The target is a cyclic nucleotide-binding domain-containing protein from Bacteria candidate phyla.

Target sequence: MSRPIGEVPTRTFNPGDVIFKEGDDAKSEAFLVHQGKVEIRKNLGGEEKLLRELSQGMLLGEFALFRNIPRSATAIAADAVTLMVIPANRLDAMVRTNPALAMAIIKDLVSRMLAAEDRAREAEERARKAEGGGAAKGSA

Starting minibinder sequence: SKEKLLSKMIKIIMLSIKILYLAEQPSPKKNRRKYRKQRRKLKKVLASGGDDDDVDLDDDDFLDDD

Predicted structure:
Amino acid sequence: MSRPIGEVPTRTFNPGDVIFKEGDDAKSEAFLVHQGKVEIRKNLGGEEKLLRELSQGMLLGEFALFRNIPRSATAIAADAVTLMVIPANRLDAMVRTNPALAMAIIKDLVSRMLAAEDRAREAEERARKAEGGGAAKGSA
Amino acid sequence: SKEKLLSKMIKIIMLSIKILYLAEQPSPKKNRRKYRKQRRKLKKVLASGGDDDDVDLDDDDFLDDD
């Protein structure tokens, strides 16, 4: 990650800056954290909750790469942040000129898919126990 | 070839993002069929050895929610 930054466009932020806000037009742009820490927050049931903390090598705003939908969460710089900008229409070219960047993105996405699968399995198990606790007892 | 590898990396990235999007929706059970479809596409890309021409990133997910 530290080596691929050369010709990749970047944006910088001061501590406390809003990088993007839930509902904003994504403008078909995603970002990879080059330096600093980013907080991802989302309004859930009227309460804003911290979903994730991101650091070097982690991706944010990535849904814009497949579809230009509104930002699904708010991203705030927790300290001085430098982001590599990944426009959706430049992803192909960036991968071709910087395979290390592509591998960093894949590594982050794979890690997150494994975590999401674990959460889904745990949630399904909890729901099954709640559903079967009174009705399915003694069933083989 | 190097060209096929780079194309495959793009597909892996895009399919992975779609899978994460579906997994993070408020009602993940409602999206299980779409989730499994994207996972099948990803598995096909990973297994193809570079022959994944029939895996289309945009043909049904951008245009049709069912």
């Amino acid at each position: 990650m530290s080596r691929p930054i050369g010709e990749v466009p970047t944006r910088t932020f001061n501590p406390g800056d809003v990088i993007f806000k839930e509902g904003d037009d994504a403008k078909s742009e995603a970002f990879l954290v080059h330096q600093g820490k980013v907080e991802i927050r989302k309004n859930l049931g009227g309460e804003e909750k911290l979903l994730r903390e991101l650091s070097q090598g982690m991706l944010l705003g990535e849904f814009a790469l497949f579809r230009n939908i509104p930002r699904s969460a708010t991203a705030i710089a927790a300290d001085a942040v430098t982001l590599m900008v990944i426009p959706a229409n430049r992803l192909d070219a960036m991968v071709r000129t910087n395979p290390a960047l592509a591998m960093a993105i894949i590594k982050d996405l794979v890690s997150r898919m494994l975590a999401a699968e674990d959460r889904a399995r745990e949630a399904e198990e909890r729901a099954r126990k709640a559903e079967g606790g009174g009705a399915a007892k003694g069933s083989a | 070839s190097k060209e096929k590898l780079l194309s495959k990396m793009i597909k892996i990235i895009m399919l992975s993002i779609k899978i994460l999007y579906l997994a993070e929706q408020p009602s993940p059970k409602k999206n299980r069929r779409k989730y499994r479809k994207q996972r099948r596409k990803l598995k096909k890309v990973l297994a193809s050895g570079g022959d994944d021409d029939d895996v289309d990133l945009d043909d049904d997910d951008f245009l049709d929610d069912d």

All structures and binding outcomes described here are computational predictions, and none has been measured.

Round 1 makes the edits E3->Q/M14->L in the binder's first helix, where E3 forms a salt bridge with target R96 and M14 rests against target L65 and F66. The predicted stability of the complex is about the same, so the starting design remains the parent sequence, the best design so far and the basis for the next edits. Q3 hydrogen-bonds to R96, while L14 keeps L65 and trades F66 for target L91. Each new side chain appears to offer a comparable interaction.

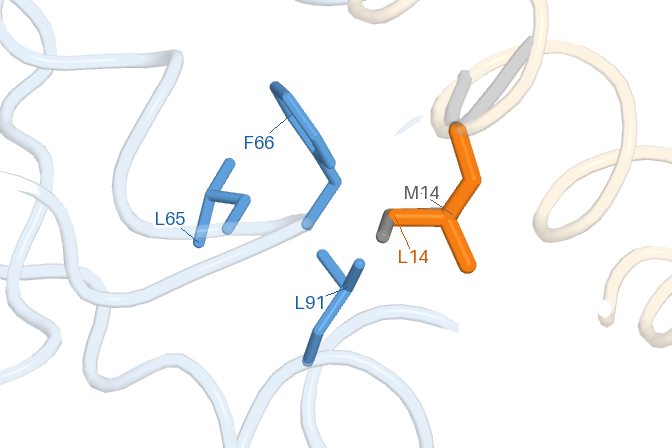
Binder edit M14->L near target L65, F66 and L91, with the old side chain in gray, the new one in orange and target residues in blue. The close-ups each come from a single predicted structure, whose polar contacts are dashed; a bond that most other predictions lack is treated as absent in the text.

Round 2 tests Y21->F at a first-helix position that contacts target F63, F66 and I69. Predicted stability is essentially unchanged, and the edit is not kept. Phenylalanine meets the same residues, which suggests that this hydrophobic patch has little need of the tyrosine hydroxyl.

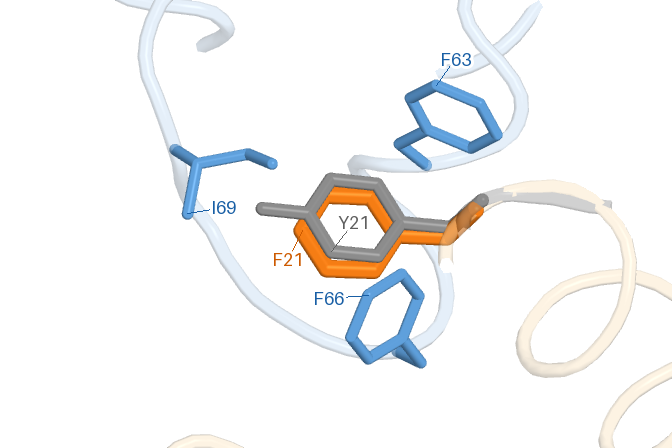
Y21->F with target F63, F66 and I69.

Round 3 combines L6->F/D60->E. L6, in the first helix, lies against target R96, and loop residue D60 has no lasting contact with the target. The pair is predicted to stabilize the complex, and both edits enter the parent sequence. F6 reaches target V95 as well as R96, while E60 stays unengaged. The larger ring may cover more nonpolar surface, although neither edit is tested alone.

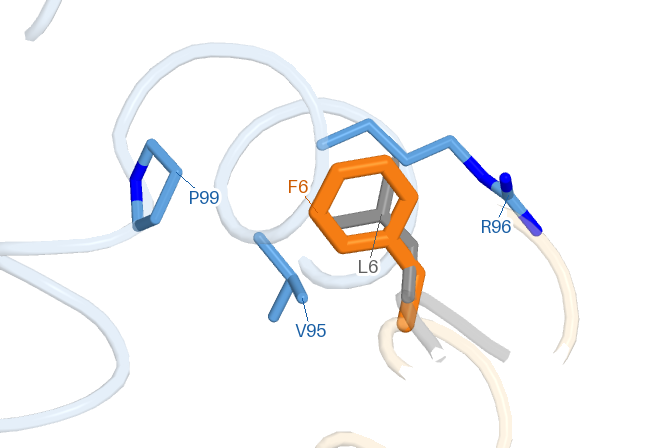
L6->F with target V95, R96 and P99.

Round 4 introduces I12->G/F62->Y. I12 touches target I106 from the first helix, and F62 touches target F66 from a loop. These edits are predicted to destabilize the complex severely and are discarded. Y62 still meets F66, but G12 makes no persistent contact. Glycine removes a hydrophobic side chain and tends to loosen helices, a plausible cause, though the added hydroxyl at position 62 may also contribute.

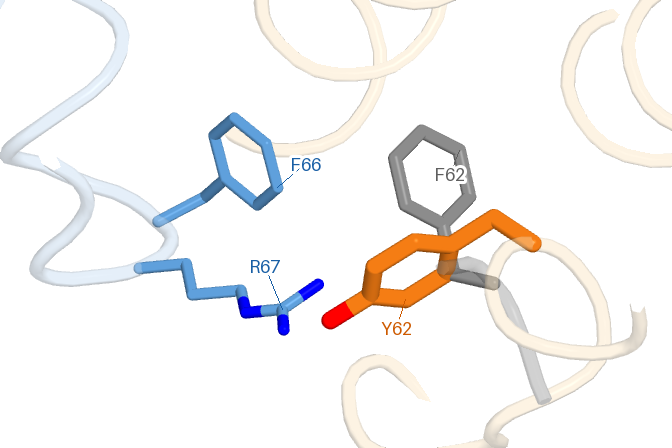
F62->Y with target F66 and R67.

In round 5, the edits are E3->Q/Y35->W. E3 pairs with target R96, and Y35, in the second helix, hydrogen-bonds to target E117. The complex is predicted to be about as stable as before, and the parent sequence stands. Q3 again hydrogen-bonds to R96, and W35 leans against E117 without the hydrogen bond. Contact from the broad indole ring may offset that loss.

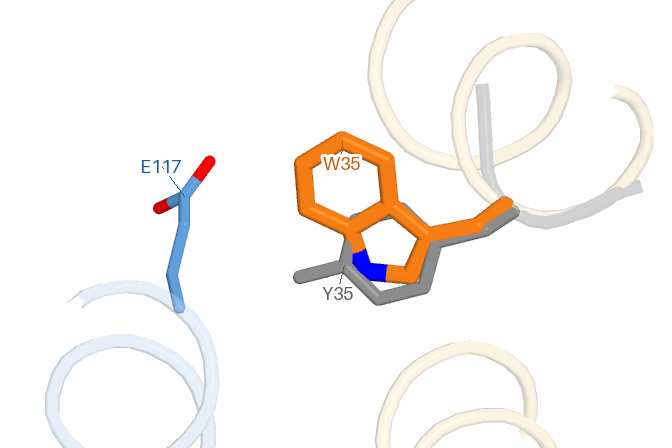
Y35->W with target E117.

Round 6 makes the single edit A23->L in the first helix, where alanine only grazes target A116. The edit is predicted to stabilize the complex and is carried forward. L23 sits against target A116 and E117, and binder M9 gains a contact with target P99 elsewhere. Leucine suits a helix and probably fills space along the target's helical surface that a methyl group leaves open.

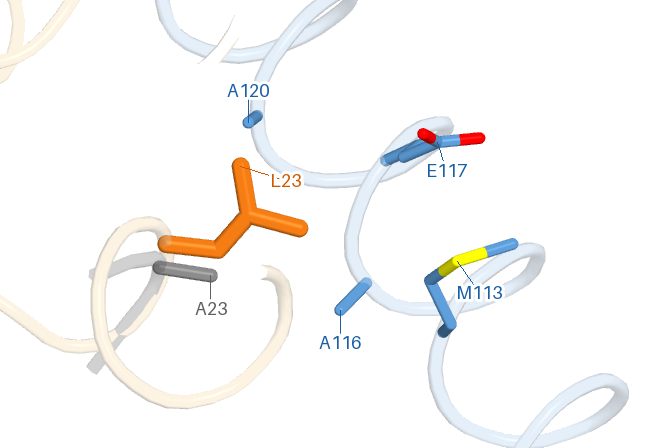
A23->L with target M113, A116, E117 and A120.

Round 7 tests K18->R, replacing a first-helix lysine that lies along target F66. The edit is predicted to be neutral and is not adopted. R18 keeps the positive charge but has no consistent contact with the target, so the lysine's contact with F66 seems to contribute little.

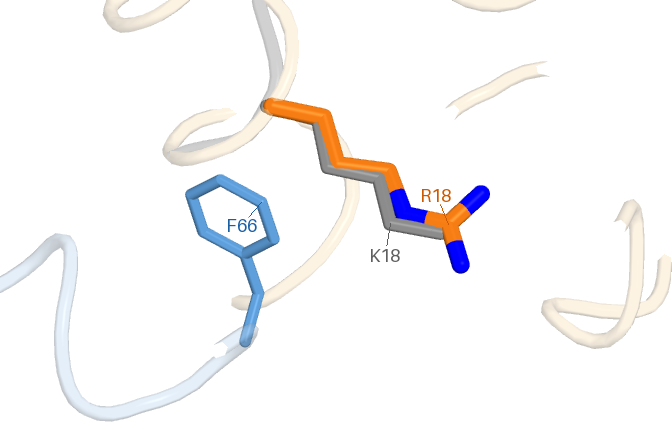
K18->R with target F66.

Round 8 pairs I19->L/Y35->M. In the parent sequence, first-helix I19 contacts target M113, and Y35 both rests on target E117 and hydrogen-bonds to it. The combination is predicted to destabilize the complex and is dropped. L19 retains M113, whereas M35 no longer engages the target. The lost interactions with E117, the different branching of leucine beside M113, or both could be responsible.

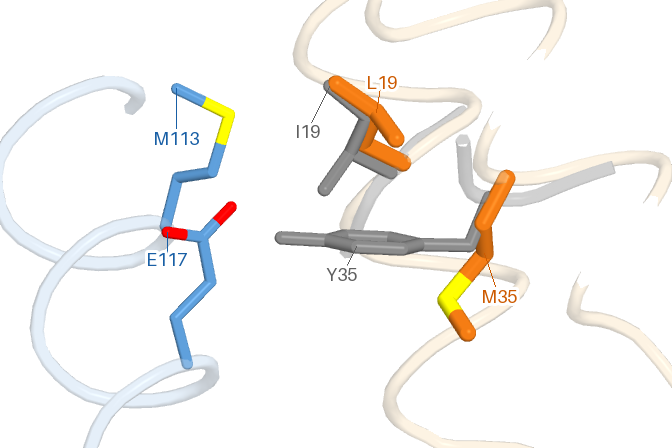
I19->L/Y35->M with target M113 and E117.

Round 9 applies S48->G to a loop residue with no regular partner on the target. The prediction shows no appreciable change in stability, and serine is retained. G48 also stays out of the interface, where the extra flexibility of glycine presumably matters little.

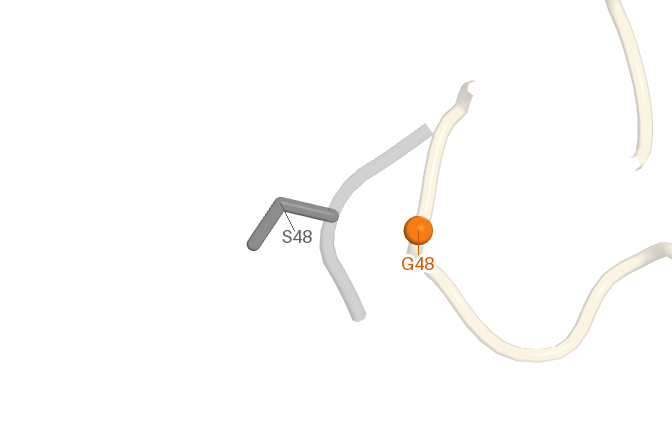
S48->G, with no target residue near enough to be shown.

Round 10 tests E24->Q, at a first-helix position adjoining target F63. It is predicted neither to stabilize nor to destabilize the complex, leaving the parent sequence as it is. Q24 also adjoins F63. The two side chains are similar in size, and this contact probably depends more on shape than on charge.

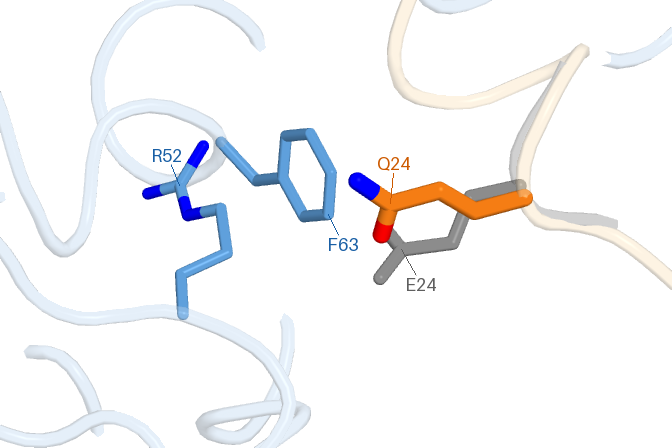
E24->Q with target R52 and F63.

Round 11 introduces K43->E/A47->V, in the second helix and a loop respectively, and neither original residue consistently touches the target. Predicted stability stays level, and the edits are set aside. E43 and V47 are equally uninvolved, which likely explains why a charge reversal and added bulk are tolerated together.

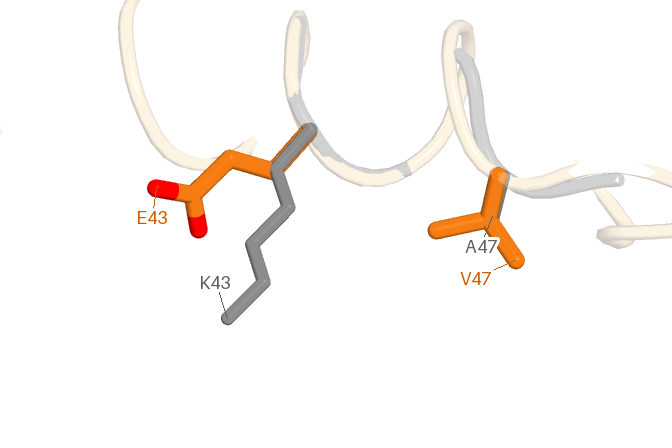
K43->E/A47->V, with no target residue near enough to be shown.

Round 12 changes neighbors in the first helix with L20->F/Y21->D. L20 lies against target R112 and M113, and Y21 against target F63, F66 and I69. The pair is predicted to destabilize the complex greatly and is rejected. The binder cannot be placed reliably on the target, so its new contacts are unknown. Aspartate would bring a charge to a hydrophobic patch in place of a ring, and phenylalanine might crowd the site that leucine fits, but their effects cannot be separated.

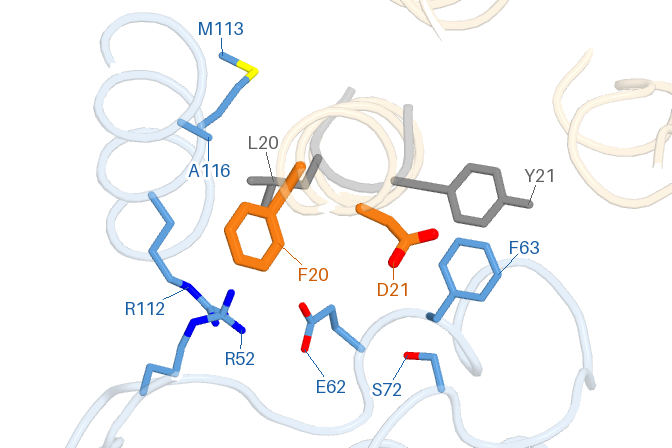
L20->F/Y21->D with nearby target residues, including E62, F63, R112 and M113.

In round 13, the edits are R32->E/F62->I. R32, in the second helix, forms a salt bridge with target E124, and F62 contacts target F66. Little change in stability is predicted, and neither edit is kept. E32 loses the salt bridge, while I62 still reaches F66. Unless the edits offset each other, the bridge appears dispensable and an aliphatic side chain can serve at position 62.

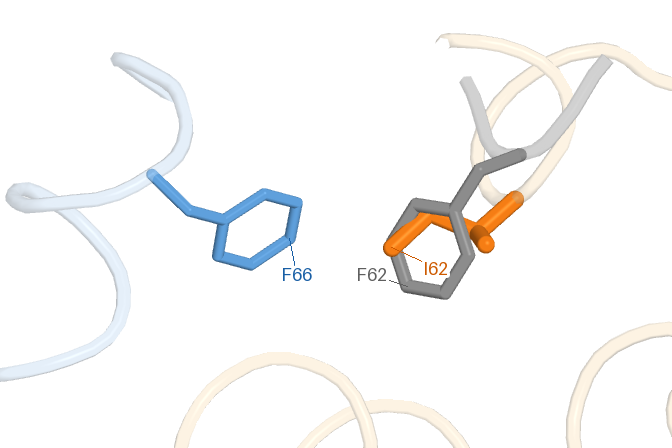
F62->I with target F66.

Round 14 tests L42->I, where the second helix meets target M113. The modelled complex is about equally stable, so leucine stays. I42 maintains the contact with M113, suggesting that another hydrophobic side chain of the same size is adequate here.

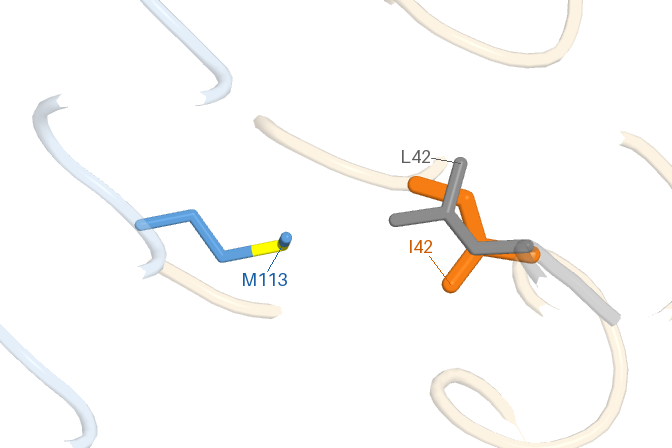
L42->I with target M113.

Round 15 makes the edit I13->T in the first helix, where isoleucine sits among target L91, I105, I106 and L109. Predicted stability is largely unaffected, and the parent sequence is retained. T13 contacts only L109, and binder I12 loses its contact with target I106. The contacts do not explain why these losses are tolerated. The result does suggest that losing the I12 contact is not enough to account for round 4.

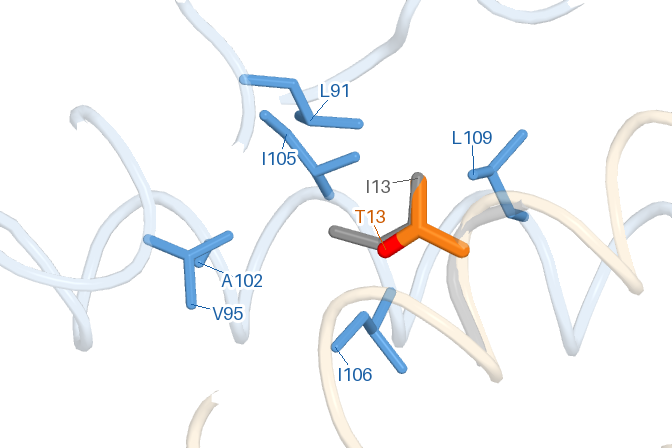
I13->T with target L91, V95, A102, I105, I106 and L109.

Round 16 combines I19->M/L42->I, at positions in different helices that both touch target M113. Together they are predicted to destabilize the complex, and they are not carried forward. M19 still meets M113, but I42 disengages, and binder R39 no longer rests against target E117. Because L42->I alone is neutral, the cost probably comes from methionine at position 19 or from the combination.

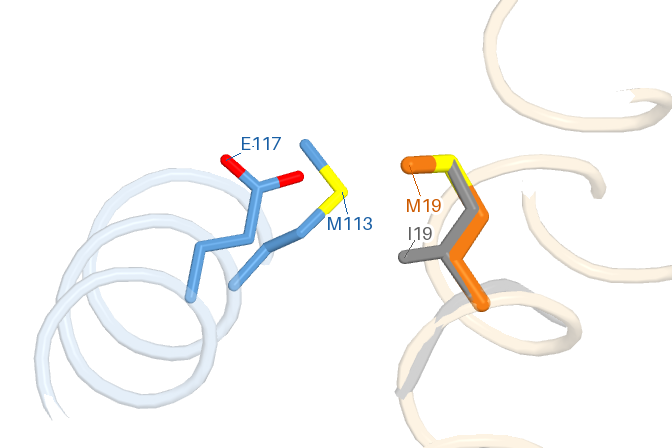
I19->M with target M113 and E117.

Round 17 introduces R32->K/L42->K in the second helix, where R32 pairs with target E124 and L42 contacts target M113. A large destabilization of the complex is predicted, and the parent sequence is unchanged. No dependable bound arrangement emerges from which to read contacts. Since position 32 tolerates even a charge reversal in round 13, the likelier cause is a charged lysine in the nonpolar setting of position 42, though that edit is not isolated.

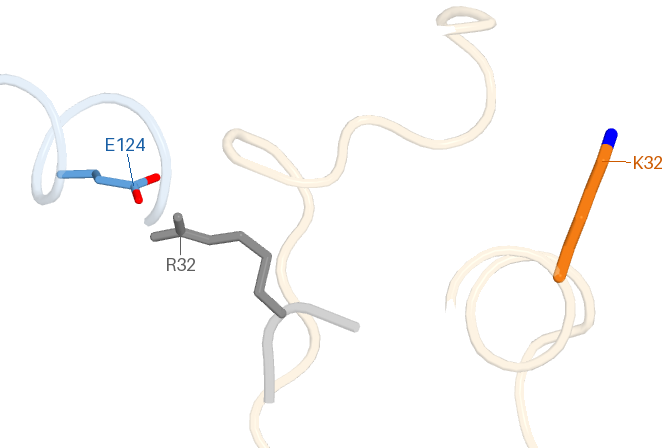
R32->K with target E124, the variant superimposed on the pose of the parent sequence.

Round 18 tests I19->M alone, again replacing the isoleucine beside target M113. The edit is predicted to destabilize the complex and is discarded. M19 keeps the M113 contact, but binder R39 loses both its close packing and its salt bridge with target E117. This edit could therefore account for round 16. Isoleucine's compact, beta-branched shape may help seat both binder helices around M113 and E117, which would also fit the result with leucine in round 8.

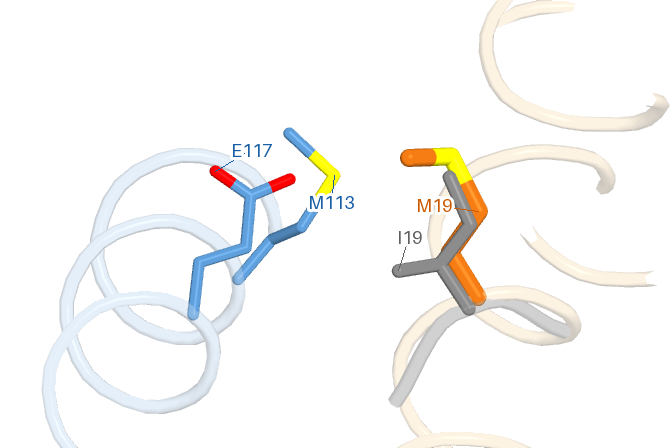
The single edit I19->M with target M113 and E117.

Round 19 pairs K18->M/E24->Q, at positions that touch target F66 and F63 respectively. The predicted effect on stability is negligible, and neither edit is adopted. M18 and Q24 preserve those contacts, while binder I17 and Y21 lose theirs with F66. Methionine may take over some of the packing around that ring without a net gain.

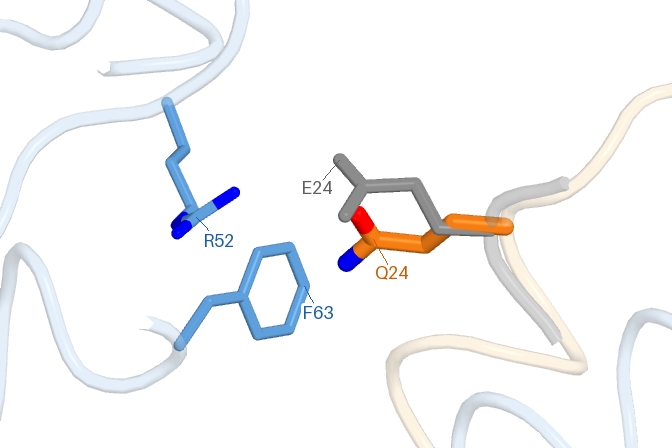
E24->Q with target R52 and F63.

The best design overall is the parent sequence established in round 6, which carries L6->F/A23->L/D60->E. These edits together are predicted to stabilize the complex relative to the starting design, and the interface is modelled with confidence.

Final minibinder sequence: SKEKLFSKMIKIIMLSIKILYLLEQPSPKKNRRKYRKQRRKLKKVLASGGDDDDVDLDDEDFLDDD

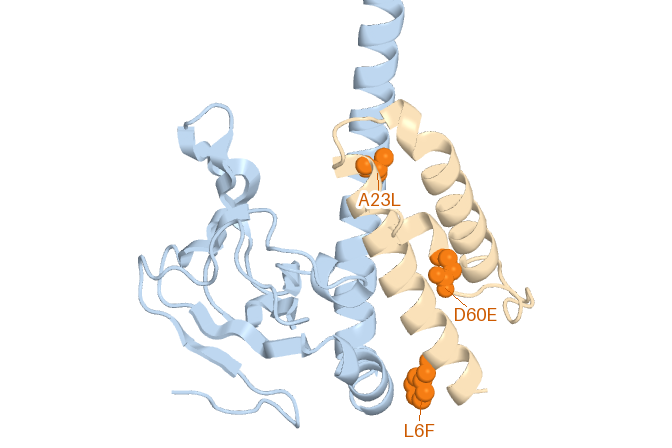
The whole final complex, with the target in pale blue, the binder in pale orange and the side chains changed by L6->F/A23->L/D60->E as orange spheres.

The predictions favor a binder that lays a hydrophobic helical face across this target's helices. Binder F6, M9, I10 and I13 cover the region that includes target L91, V95, R96 and I106, while binder M14, I17 and Y21 cover the patch around target F63, L65 and F66. Binder I19, L20 and L42 surround target M113, and binder L23 extends the interface to target A116 and E117. From the second helix, Y35 and R39 supply polar partners for target E117.

The predicted gains accompany larger nonpolar side chains: leucine at binder position 23 and, less certainly because it arrives with D60->E, phenylalanine at position 6. Isoleucine is favored at position 19, either tyrosine or phenylalanine serves at 21, and either leucine or isoleucine at 42. The salt bridges from binder positions 3 and 32 appear optional, and the edits tried at 13, 14, 18, 24, 43, 47 and 48 make little predicted difference. The predictions disfavor methionine at position 19 and the pair I19->L/Y35->M. The largest predicted losses come from paired edits and suggest avoiding glycine at position 12, a charge at 21 alongside added bulk at 20, and a charge at 42 next to target M113.